Client: The target is a DUF2947 family protein from Flavobacterium, possibly a single domain of it: MLVNDLKDWKIKNEIKKEYNWQEDWNNNTIEAFEENVKPLTNWKAEDIVFFFWNKSSGIETTWSLICKYWISFLYEDEANIIVNPKSKNVIILSVNGSLAIAERE

The starting antibody Fv, numbered sequentially along each chain, is: VH: EVKLVESGEGLVKPGGSLKLSCAASGFTFSSFGMSWVRQTPEKRLDWVAYITSSGSRQYYADTVKGRFTISRDNARNTLYLQMSSLKSEDTAMYYCTRYNLRPGLEGVGVWGTGTTVTVSS VL: DIVMTQSQKFMSTSVGDRVSVTCKASQNIGYYVAWYQQKSGQSPKVVIYSNEFRASGVPDRFTGSGSGTDFTLTISNVQSEDLAEYFCHQQFKRIQTFGGGTKLEIK

In silico complex, binder last:
């Protein structure tokens, strides 16, 4: 289901990780997301999450689908934000390839 | 209903130019990347070009790089393909497609009706 | 570029049969394959994307399977409306490529 925007929440306390997601995306290292991104959270496979590929464009999906099909989710090469409603943590995959964990209010 | 309609068909001589348009409706055009794909008379499908949802980046097949330009006007819900230095091997039916094959997203993989480009003497 | 090979150009079947269309990628592409159906005089339409997901409105007799380099579109209980050409498509790399097509015919 298409989600229209990132209404009414603020991102703070961004902690950048020493990992470049675009390098693995460009090299087609299929397991890289599960090895480098998934362990940064305690999110469960069945968790419902929102994936945004820009401020006004997002979808509702599951954490397991993002982890399995991450290359397809990031294919448009734009800034990407993953929000889990059960968590204050937000995953940010920036257009320059940087990965960050942040908090939402 | 998601709908993509191409226009700009033409018969051109080798070395000529042509501009194709694709009118989009039934979805938020600015939320999706778009592609041009062509089908040759031999029925082969060739990807031509891709443009991101904002228009910030464009990618081209090697066979058209430097000759074709993909662009979009998000205010007018329109995708474009400017073709120049046309060759006989560019003869094909040209389709615009909505590019987003994310699992769980409805309307994934929508193709237009196509428009014909013929390059011959 | 990733070469997508559909080794059979034509396949014959009968209504009610089960048929499998195969596609081989020149390198490991994980699950990043789509399948398109094209009926005579029509635009291609997606039937399977990301290997295993059916597009909206596609009957459940269409299934996709495989991983890595070997992919299969299976049509169970073939119906007359399934007679078409089928193409595989990789979206693993930014430079996209299609298979050469497999035309499904009734005997």
């Amino acid at each position: 289901m298409l989600v229209n925007d990132l209404k009414d929440w603020k991102i703070k306390n961004e902690i950048k990780k020493e990992y470049n997601w675009q390098e693995d995306w460009n090299n087609n290292t299929i397991e890289a997301f599960e090895e480098n991104v998934k362990p940064l959270t305690n999110w469960k496979a069945e968790d419902i999450v929102f994936f945004f590929w820009n401020k006004s464009s997002g979808i509702e999906t599951t954490w397991s689908l993002i982890c399995k099909y991450w290359i397809s989710f990031l294919y448009e090469d734009e800034a990407n934000i993953i929000v889990n409603p059960k968590s204050k943590n937000v995953i940010i995959l920036s257009v320059n390839g940087s990965l960050a964990i942040a908090e939402r209010e | 209903e998601v709908k993509l309609v191409e226009s700009g068909e033409g018969l051109v001589k080798p070395g000529g130019s042509l501009k194709l348009s694709c009118a989009a409706s039934g979805f938020t055009f600015s939320s999706f990347g778009m592609s041009w794909v062509r089908q040759t008379p031999e029925k082969r499908l060739d990807w031509v070009a891709y443009i991101t949802s904002s228009g910030s980046r464009q990618y081209y097949a090697d066979t058209v790089k430097g000759r074709f330009t993909i662009s979009r006007d998000n205010a007018r819900n329109t995708l474009y393909l400017q073709m120049s230095s046309l060759k006989s091997e560019d003869t094909a039916m040209y389709y615009c497609t909505r590019y987003n094959l994310r699992p769980g997203l409805e309307g994934v993989g929508v193709w237009g009706t196509g428009t014909t480009v013929t390059v011959s003497s | 570029d990733i070469v997508m090979t559909q080794s059979q150009k034509f396949m014959s079947t009968s209504v009610g049969d089960r048929v499998s269309v195969t596609c081989k990628a020149s390198q490991n592409i994980g699950y990043y394959v789509a399948w398109y159906q094209q009926k005579s005089g029509q635009s291609p339409k997606v039937v399977i994307y990301s290997n295993e997901f059916r597009a909206s409105g596609v009957p459940d007799r269409f299934t996709g399977s495989g991983s890595g380099t070997d992919f299969t579109l299976t049509i169970s209980n073939v119906q007359s409306e399934d007679l078409a050409e089928y193409f595989c498509h990789q979206q693993f790399k930014r430079i996209q490529t299609f298979g050469g097509g497999t035309k499904l015919e009734i005997k």

Consultant: Every structure and binding outcome here comes from computation, not experiment.

Client: The first trial combines heavy S31R and R102N. Heavy Ser31 hydrogen-bonds to target Trp53 and Ser57, while heavy Arg102 lies against target Phe51, Trp53, Ile59 and Phe73. What is the predicted binding consequence?

Consultant: Decline. Heavy Arg31 still reaches target Trp53 and Ser57, but heavy Asn102 keeps only Phe73 of that hydrophobic patch. A short polar side chain may suit it poorly, though either mutation could be responsible.

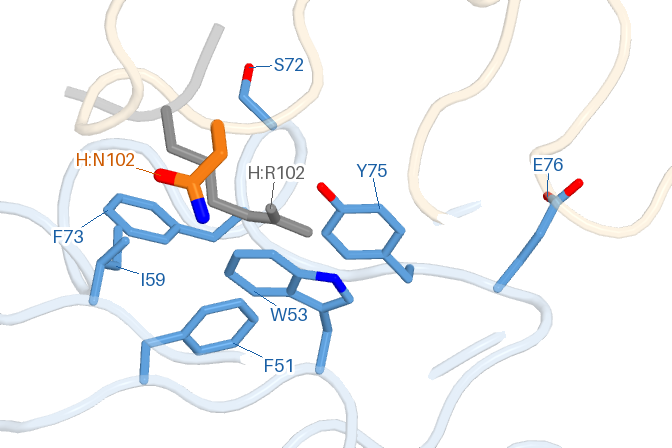
Heavy R102N near target Phe51, Trp53, Ile59 and Phe73, with the old side chain gray, the new one orange and target residues blue. Dashes in these pictures mark polar contacts in a single prediction; the description keeps to bonds found in a majority of the models.

Client: Heavy R57Q removes a salt bridge to target Asp77, and heavy R102P replaces the arginine on that patch. Is the pair a predicted improvement or regression?

Consultant: Neither; it performs on par. Heavy Gln57 has no stable contact, and heavy Pro102 touches only target Phe73. Apparently neither arginine is essential, and fewer contacts alone cannot explain the previous decline.

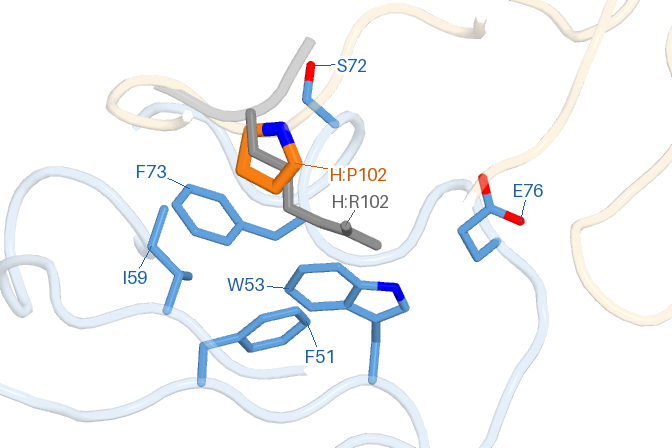
Heavy R102P beside target Trp53, Ile59 and Phe73.

Client: Imagine only heavy R57K and Y99F. Heavy Arg57 pairs with target Asp77, and heavy Tyr99 has no lasting contact. How would predicted affinity compare?

Consultant: It is higher, making this the baseline. Heavy Lys57 preserves the salt bridge, and heavy Phe99 meets target Tyr75. Shedding the hydroxyl may let the ring settle there, but the two effects are not separated.

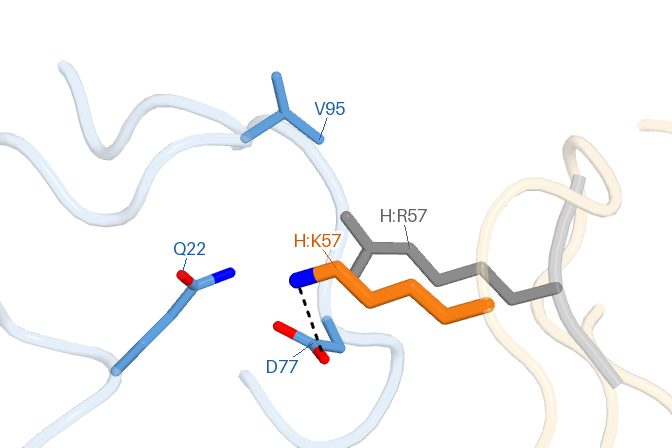
Heavy R57K with target Gln22, Asp77 and Val95.

Client: Next come heavy K57S and light Y32L. The lysine pairs with target Asp77; the tyrosine rests against target Tyr69, Ile71 and Ser72 and hydrogen-bonds to the Lys68 and Ile71 backbone. A verdict on the prediction?

Consultant: Decline. Heavy Ser57 offers target Asp77 only a hydrogen bond, and light Leu32 retains just Ile71. Leucine's side chain cannot hydrogen-bond, which plausibly loosens the hold on this target helix.

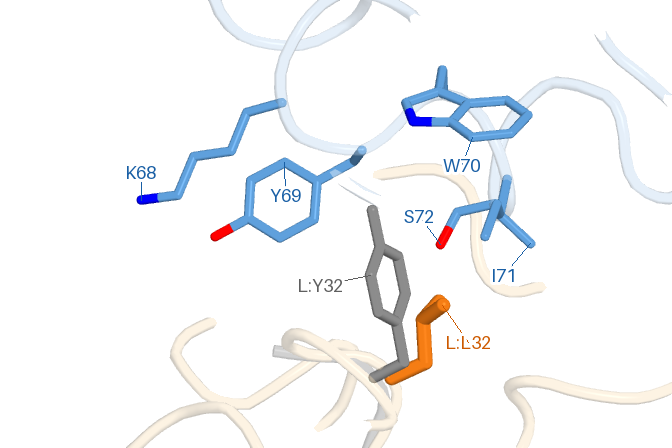
Light Y32L beside target Lys68, Tyr69, Ile71 and Ser72.

Client: Take heavy F99H with light Y31L, Y32N and F92S. Heavy Phe99 touches target Tyr75, the light tyrosines line the helix around target Tyr69, and light Phe92 covers target Asn28, Ile30 and Ile71. Predicted improvement or regression?

Consultant: Neither, so the baseline stands. Heavy His99 loses contact and light Ser92 nearly does, while light Leu31 keeps target Lys68 and Tyr69. Light Asn32 touches target Ile71 and hydrogen-bonds to Ser72, suggesting that a polar group can partly replace the tyrosine.

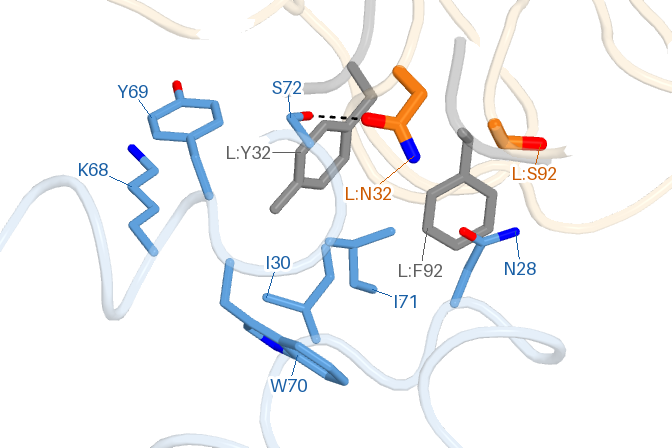
Light Y32N and F92S with target Asn28, Ile30, Ile71 and Ser72.

Client: Suppose the mutations are light Y31L and Q91D. Light Tyr31 leans on target Lys68 and Tyr69, and light Gln91 grazes target Ile71 and Tyr75. How does modelled affinity compare?

Consultant: It is roughly unchanged. Light Leu31 keeps both partners, and light Asp91 remains marginal. Nonpolar bulk seems sufficient at light 31.

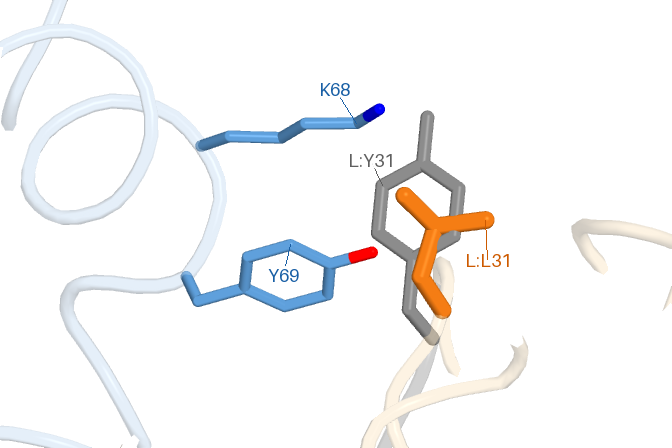
Light Y31L against target Lys68 and Tyr69.

Client: Now heavy G33S and light F53W. The glycine's backbone hydrogen-bonds to target Glu76, and the phenylalanine sits against target Tyr69. The predicted effect?

Consultant: Decline. Heavy Ser33 bonds to target Tyr75 instead, which heavy Phe99 no longer contacts. Light Trp53 trades target Tyr69 for Leu65, so the larger ring may fit less well.

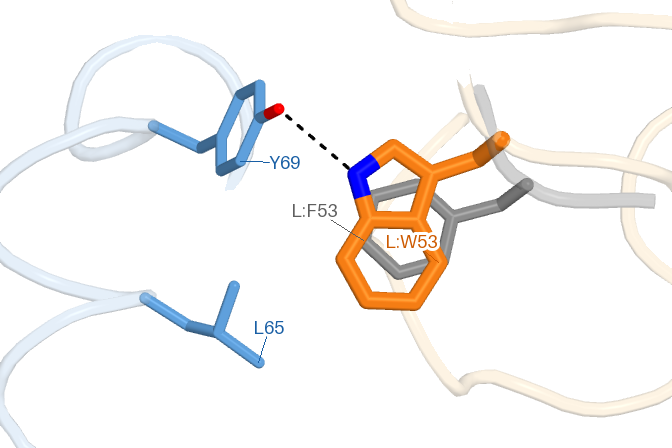
Light F53W near target Leu65 and Tyr69.

Client: Heavy F99G removes the ring beside target Tyr75, and light E52H replaces a salt bridge to target Lys68 and a hydrogen bond to Tyr69. Do the predictions show improvement or regression?

Consultant: A large regression, with no trustworthy binding arrangement from which to read contacts. Losing the charge pair or making the heavy loop more flexible could contribute, but both are conjecture.

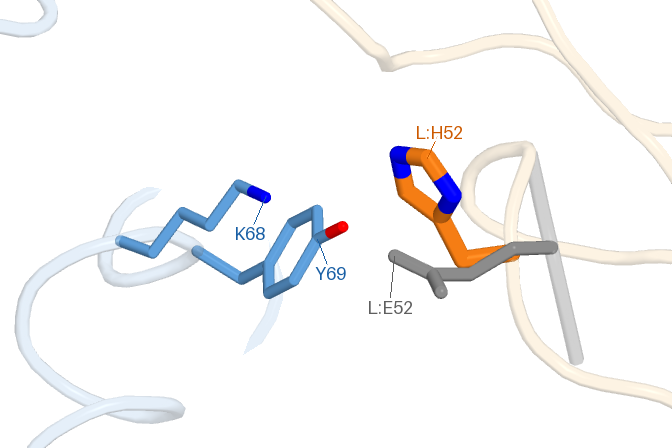
Light E52H with target Lys68 and Tyr69.

Client: Picture heavy S54D with light F92L. The serine hydrogen-bonds to target Glu78, and the phenylalanine contacts target Asn28, Ile30 and Ile71. Where does expected affinity go?

Consultant: Below the baseline. Light Leu92 keeps those partners, but heavy Asp54 sits close to target Asp77. Repulsion from the acidic loop is the likelier cause.

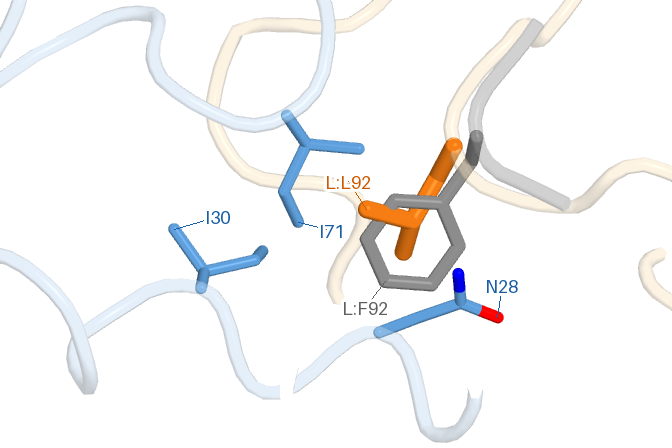
Light F92L beside target Asn28, Ile30 and Ile71.

Client: This trial has heavy S31W, G33K, S56R and K57S. In order, the old residues bond to target Trp53 and Ser57, bond to Glu76, brush Glu78 and pair with Asp77. What binding change is predicted?

Consultant: None, although the pose shifts. Heavy Trp31 lies against target Trp53, Ser57 and Ile59, while heavy Lys33 and Arg56 form salt bridges with target Glu76 and Glu78. These gains may be offset as heavy Ser57 nearly leaves target Asp77 and heavy Tyr50 and Phe99 lose target Tyr75.

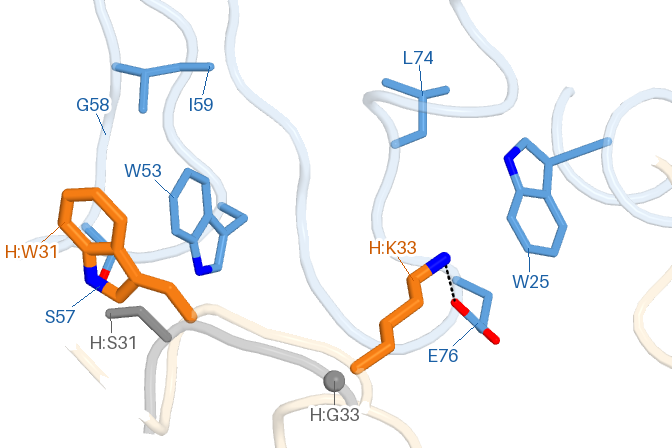
Heavy S31W and G33K near target Trp53, Ser57, Ile59 and Glu76, with the old binder overlaid on the new pose.

Client: Consider heavy S30Q and K57L with light Q91Y and R94F. Heavy Ser30 and light Gln91 make only glancing contacts. Heavy Lys57 and light Arg94 both pair with target Asp77, and the arginine also touches target Trp25. A computed improvement or regression?

Consultant: A regression. Heavy Gln30 has no steady partner, heavy Leu57 and light Tyr91 only skim the target, and light Phe94 meets target Trp25 and Tyr75. Leaving target Asp77 without either positive partner probably outweighs that aromatic contact.

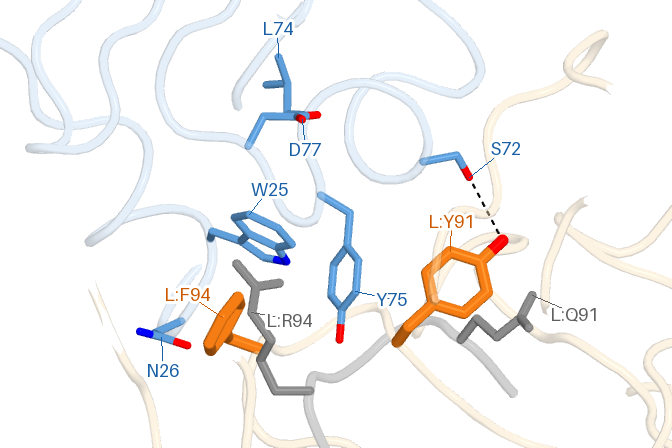
Light R94F and Q91Y with target Trp25, Tyr75 and Asp77.

Client: Imagine heavy N100R and light F92Y. The asparagine has no stable contact, and the phenylalanine covers target Asn28, Ile30 and Ile71. How does predicted affinity compare?

Consultant: It is far lower, and the pose moves. Heavy Arg100 reaches target Tyr75 and the Leu74 backbone, while heavy Tyr50 and Phe99 lose Tyr75. Light Tyr92 keeps only target Asn28. The added bulk may push the binder out of position.

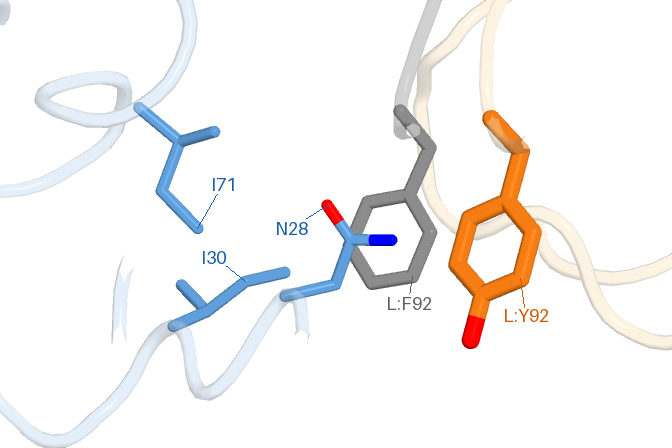
Light F92Y near target Asn28, Ile30 and Ile71.

Client: Next are heavy S54H and R102F with light Y31I and K93Q. In order, the old residues bond to target Glu78, cover the patch around Trp53 and Phe73, lean on Lys68 and Tyr69, and bond to Tyr75. A verdict on predicted binding?

Consultant: Unchanged. Heavy His54 and light Gln93 preserve backbone hydrogen bonds, and light Ile31 keeps target Tyr69. Heavy Phe102 contacts target Trp53, Ile59, Ser72 and Phe73, suggesting that this patch needs no positive charge.

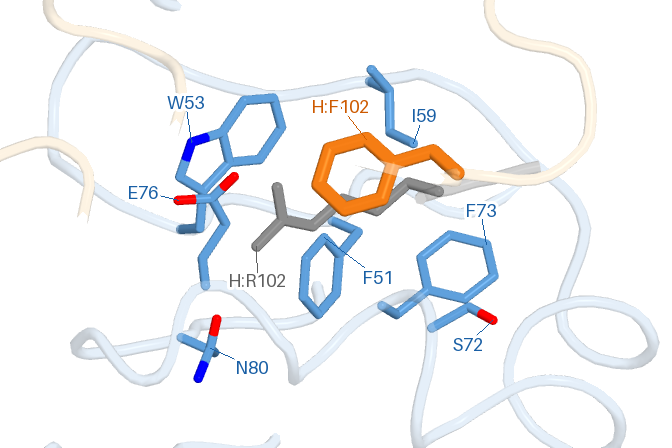
Heavy R102F among target Trp53, Ile59, Ser72 and Phe73.

Client: Take heavy S53Y, F99A and R102I with light F92L. Heavy Ser53 grazes target Glu76 and Glu78, heavy Phe99 touches target Tyr75, heavy Arg102 covers the hydrophobic patch, and light Phe92 meets target Asn28, Ile30 and Ile71. Predicted improvement or regression?

Consultant: An improvement, and all four mutations enter the baseline. Heavy Tyr53 spreads across target Trp53, Asn54, Glu76 and Glu78. Heavy Ile102 holds target Trp53 and Phe73, and light Leu92 keeps target Asn28 and Ile30. Heavy Ala99 has no steady contact, so a ring there appears dispensable. The tyrosine's wider coverage is a plausible contributor, though it is not isolated.

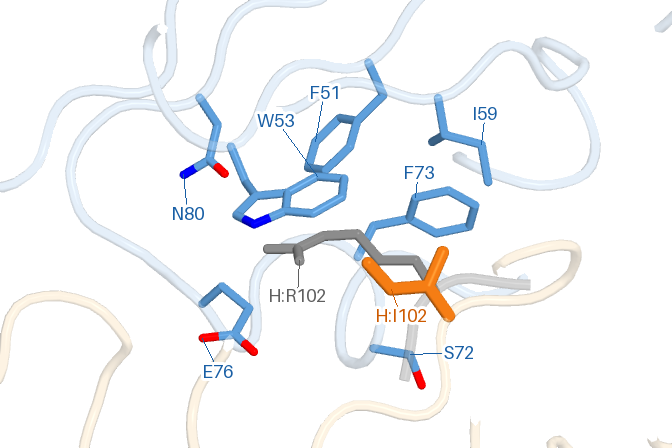
Heavy R102I beside target Trp53 and Phe73.

Client: Suppose we add heavy S31N and light I29M. The serine hydrogen-bonds to target Trp53 and Ser57, and the isoleucine brushes target Ile30. How does expected affinity compare?

Consultant: It is comparable. Heavy Asn31 keeps those bonds and adds one to target Ser56, while light Met29 stays peripheral. A bond to an exposed serine may gain little over bonding with water.

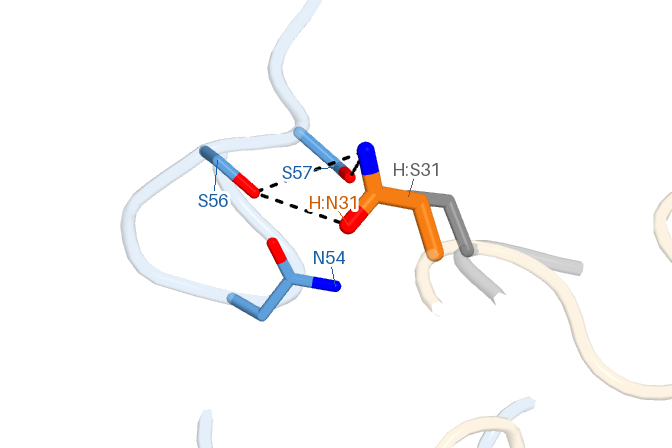
Heavy S31N with target Asn54, Ser56 and Ser57.

Client: Heavy Y53D replaces the ring spanning target Trp53, Asn54, Glu76 and Glu78, and light L92F replaces the leucine against target Asn28 and Ile30. The predicted consequence?

Consultant: Decline. Light Phe92 keeps both partners. Heavy Asp53 hydrogen-bonds to target Asn54 but loses Trp53 and approaches Asp77. Lost aromatic packing and like-charge repulsion are the likely costs.

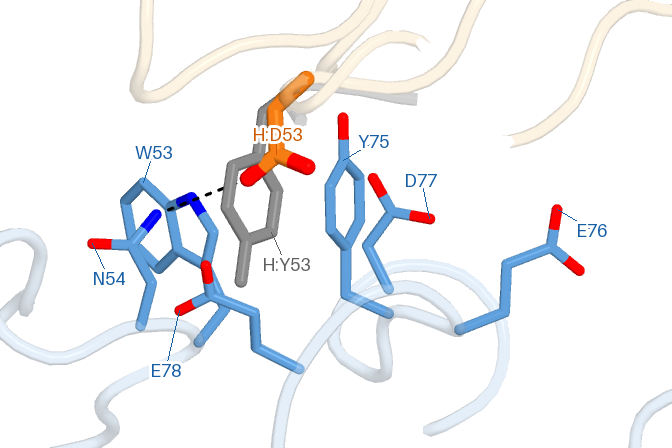
Heavy Y53D near target Trp53, Asn54 and Asp77.

Client: Now heavy Q58T and light I95P, where neither old residue has a steady target contact. Is that a modelled improvement or regression?

Consultant: An improvement, which becomes the baseline. Neither new residue has a steady contact either. Heavy Thr52 gains target Glu76 and Asp77, heavy Gly33 switches its backbone bond to target Tyr75, and heavy Tyr50 loses contacts. Proline may stiffen its loop, but the contacts do not clearly explain the gain.

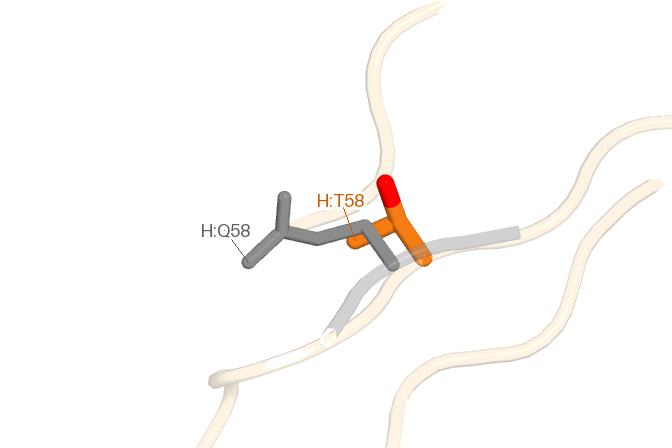
Heavy Q58T, with no target residue close enough to draw.

Client: Imagine heavy G55A and light S50G. The glycine skims target Asp77, and the serine rests against target Tyr69, hydrogen-bonding through its backbone. How would predicted affinity compare?

Consultant: It is roughly unchanged. Heavy Ala55 remains marginal, and light Gly50 keeps the backbone bond, so the serine side chain probably adds little.

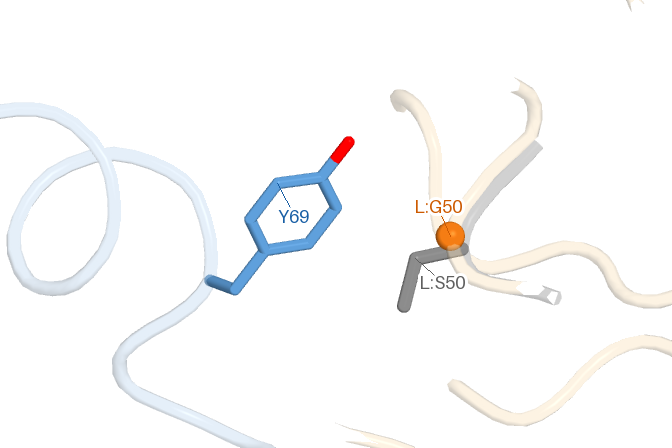
Light S50G beside target Tyr69.

Client: Which design is best overall?

Consultant: The baseline carrying heavy S53Y, R57K, Q58T, Y99A and R102I with light F92L and I95P. It is predicted to bind far better than the start, with a confidently modelled interface: VH: EVKLVESGEGLVKPGGSLKLSCAASGFTFSSFGMSWVRQTPEKRLDWVAYITYSGSKTYYADTVKGRFTISRDNARNTLYLQMSSLKSEDTAMYYCTRANLIPGLEGVGVWGTGTTVTVSS VL: DIVMTQSQKFMSTSVGDRVSVTCKASQNIGYYVAWYQQKSGQSPKVVIYSNEFRASGVPDRFTGSGSGTDFTLTISNVQSEDLAEYFCHQQLKRPQTFGGGTKLEIK

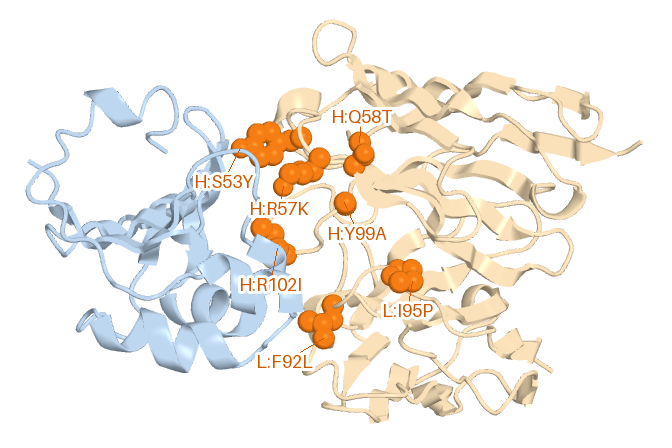
The whole final complex, with the target pale blue, the binder pale orange and side chains that differ from the start as orange spheres.

Client: What does this target want from a binder?

Consultant: Around the target's acidic Glu76 to Glu78 loop, the predictions favor hydrogen-bond donors and some positive charge. Heavy Thr52, Ser54 and Ser56 bond to target Asp77, while heavy Lys57 and Tyr59 engage target Glu76. Heavy Tyr53 adds a ring reaching target Trp53.

Along the target helix, they favor nonpolar heavy Ile102 and Pro103 against Phe73, and light Tyr31 and Phe53 against Tyr69, with leucine or isoleucine tolerated at light 31. Light 32 seems to need hydrogen bonding as well as packing, light Glu52 complements target Lys68, and light Leu92 suits target Ile30 and Ile71.

They disfavor aspartate at heavy 53 or 54, removing the positive charges at heavy 57 and light 94 together, and enlarging both heavy 100 and light 92. Heavy F99G with light E52H is also a pair to avoid. Every trial combines mutations, so each single-position preference remains an inference.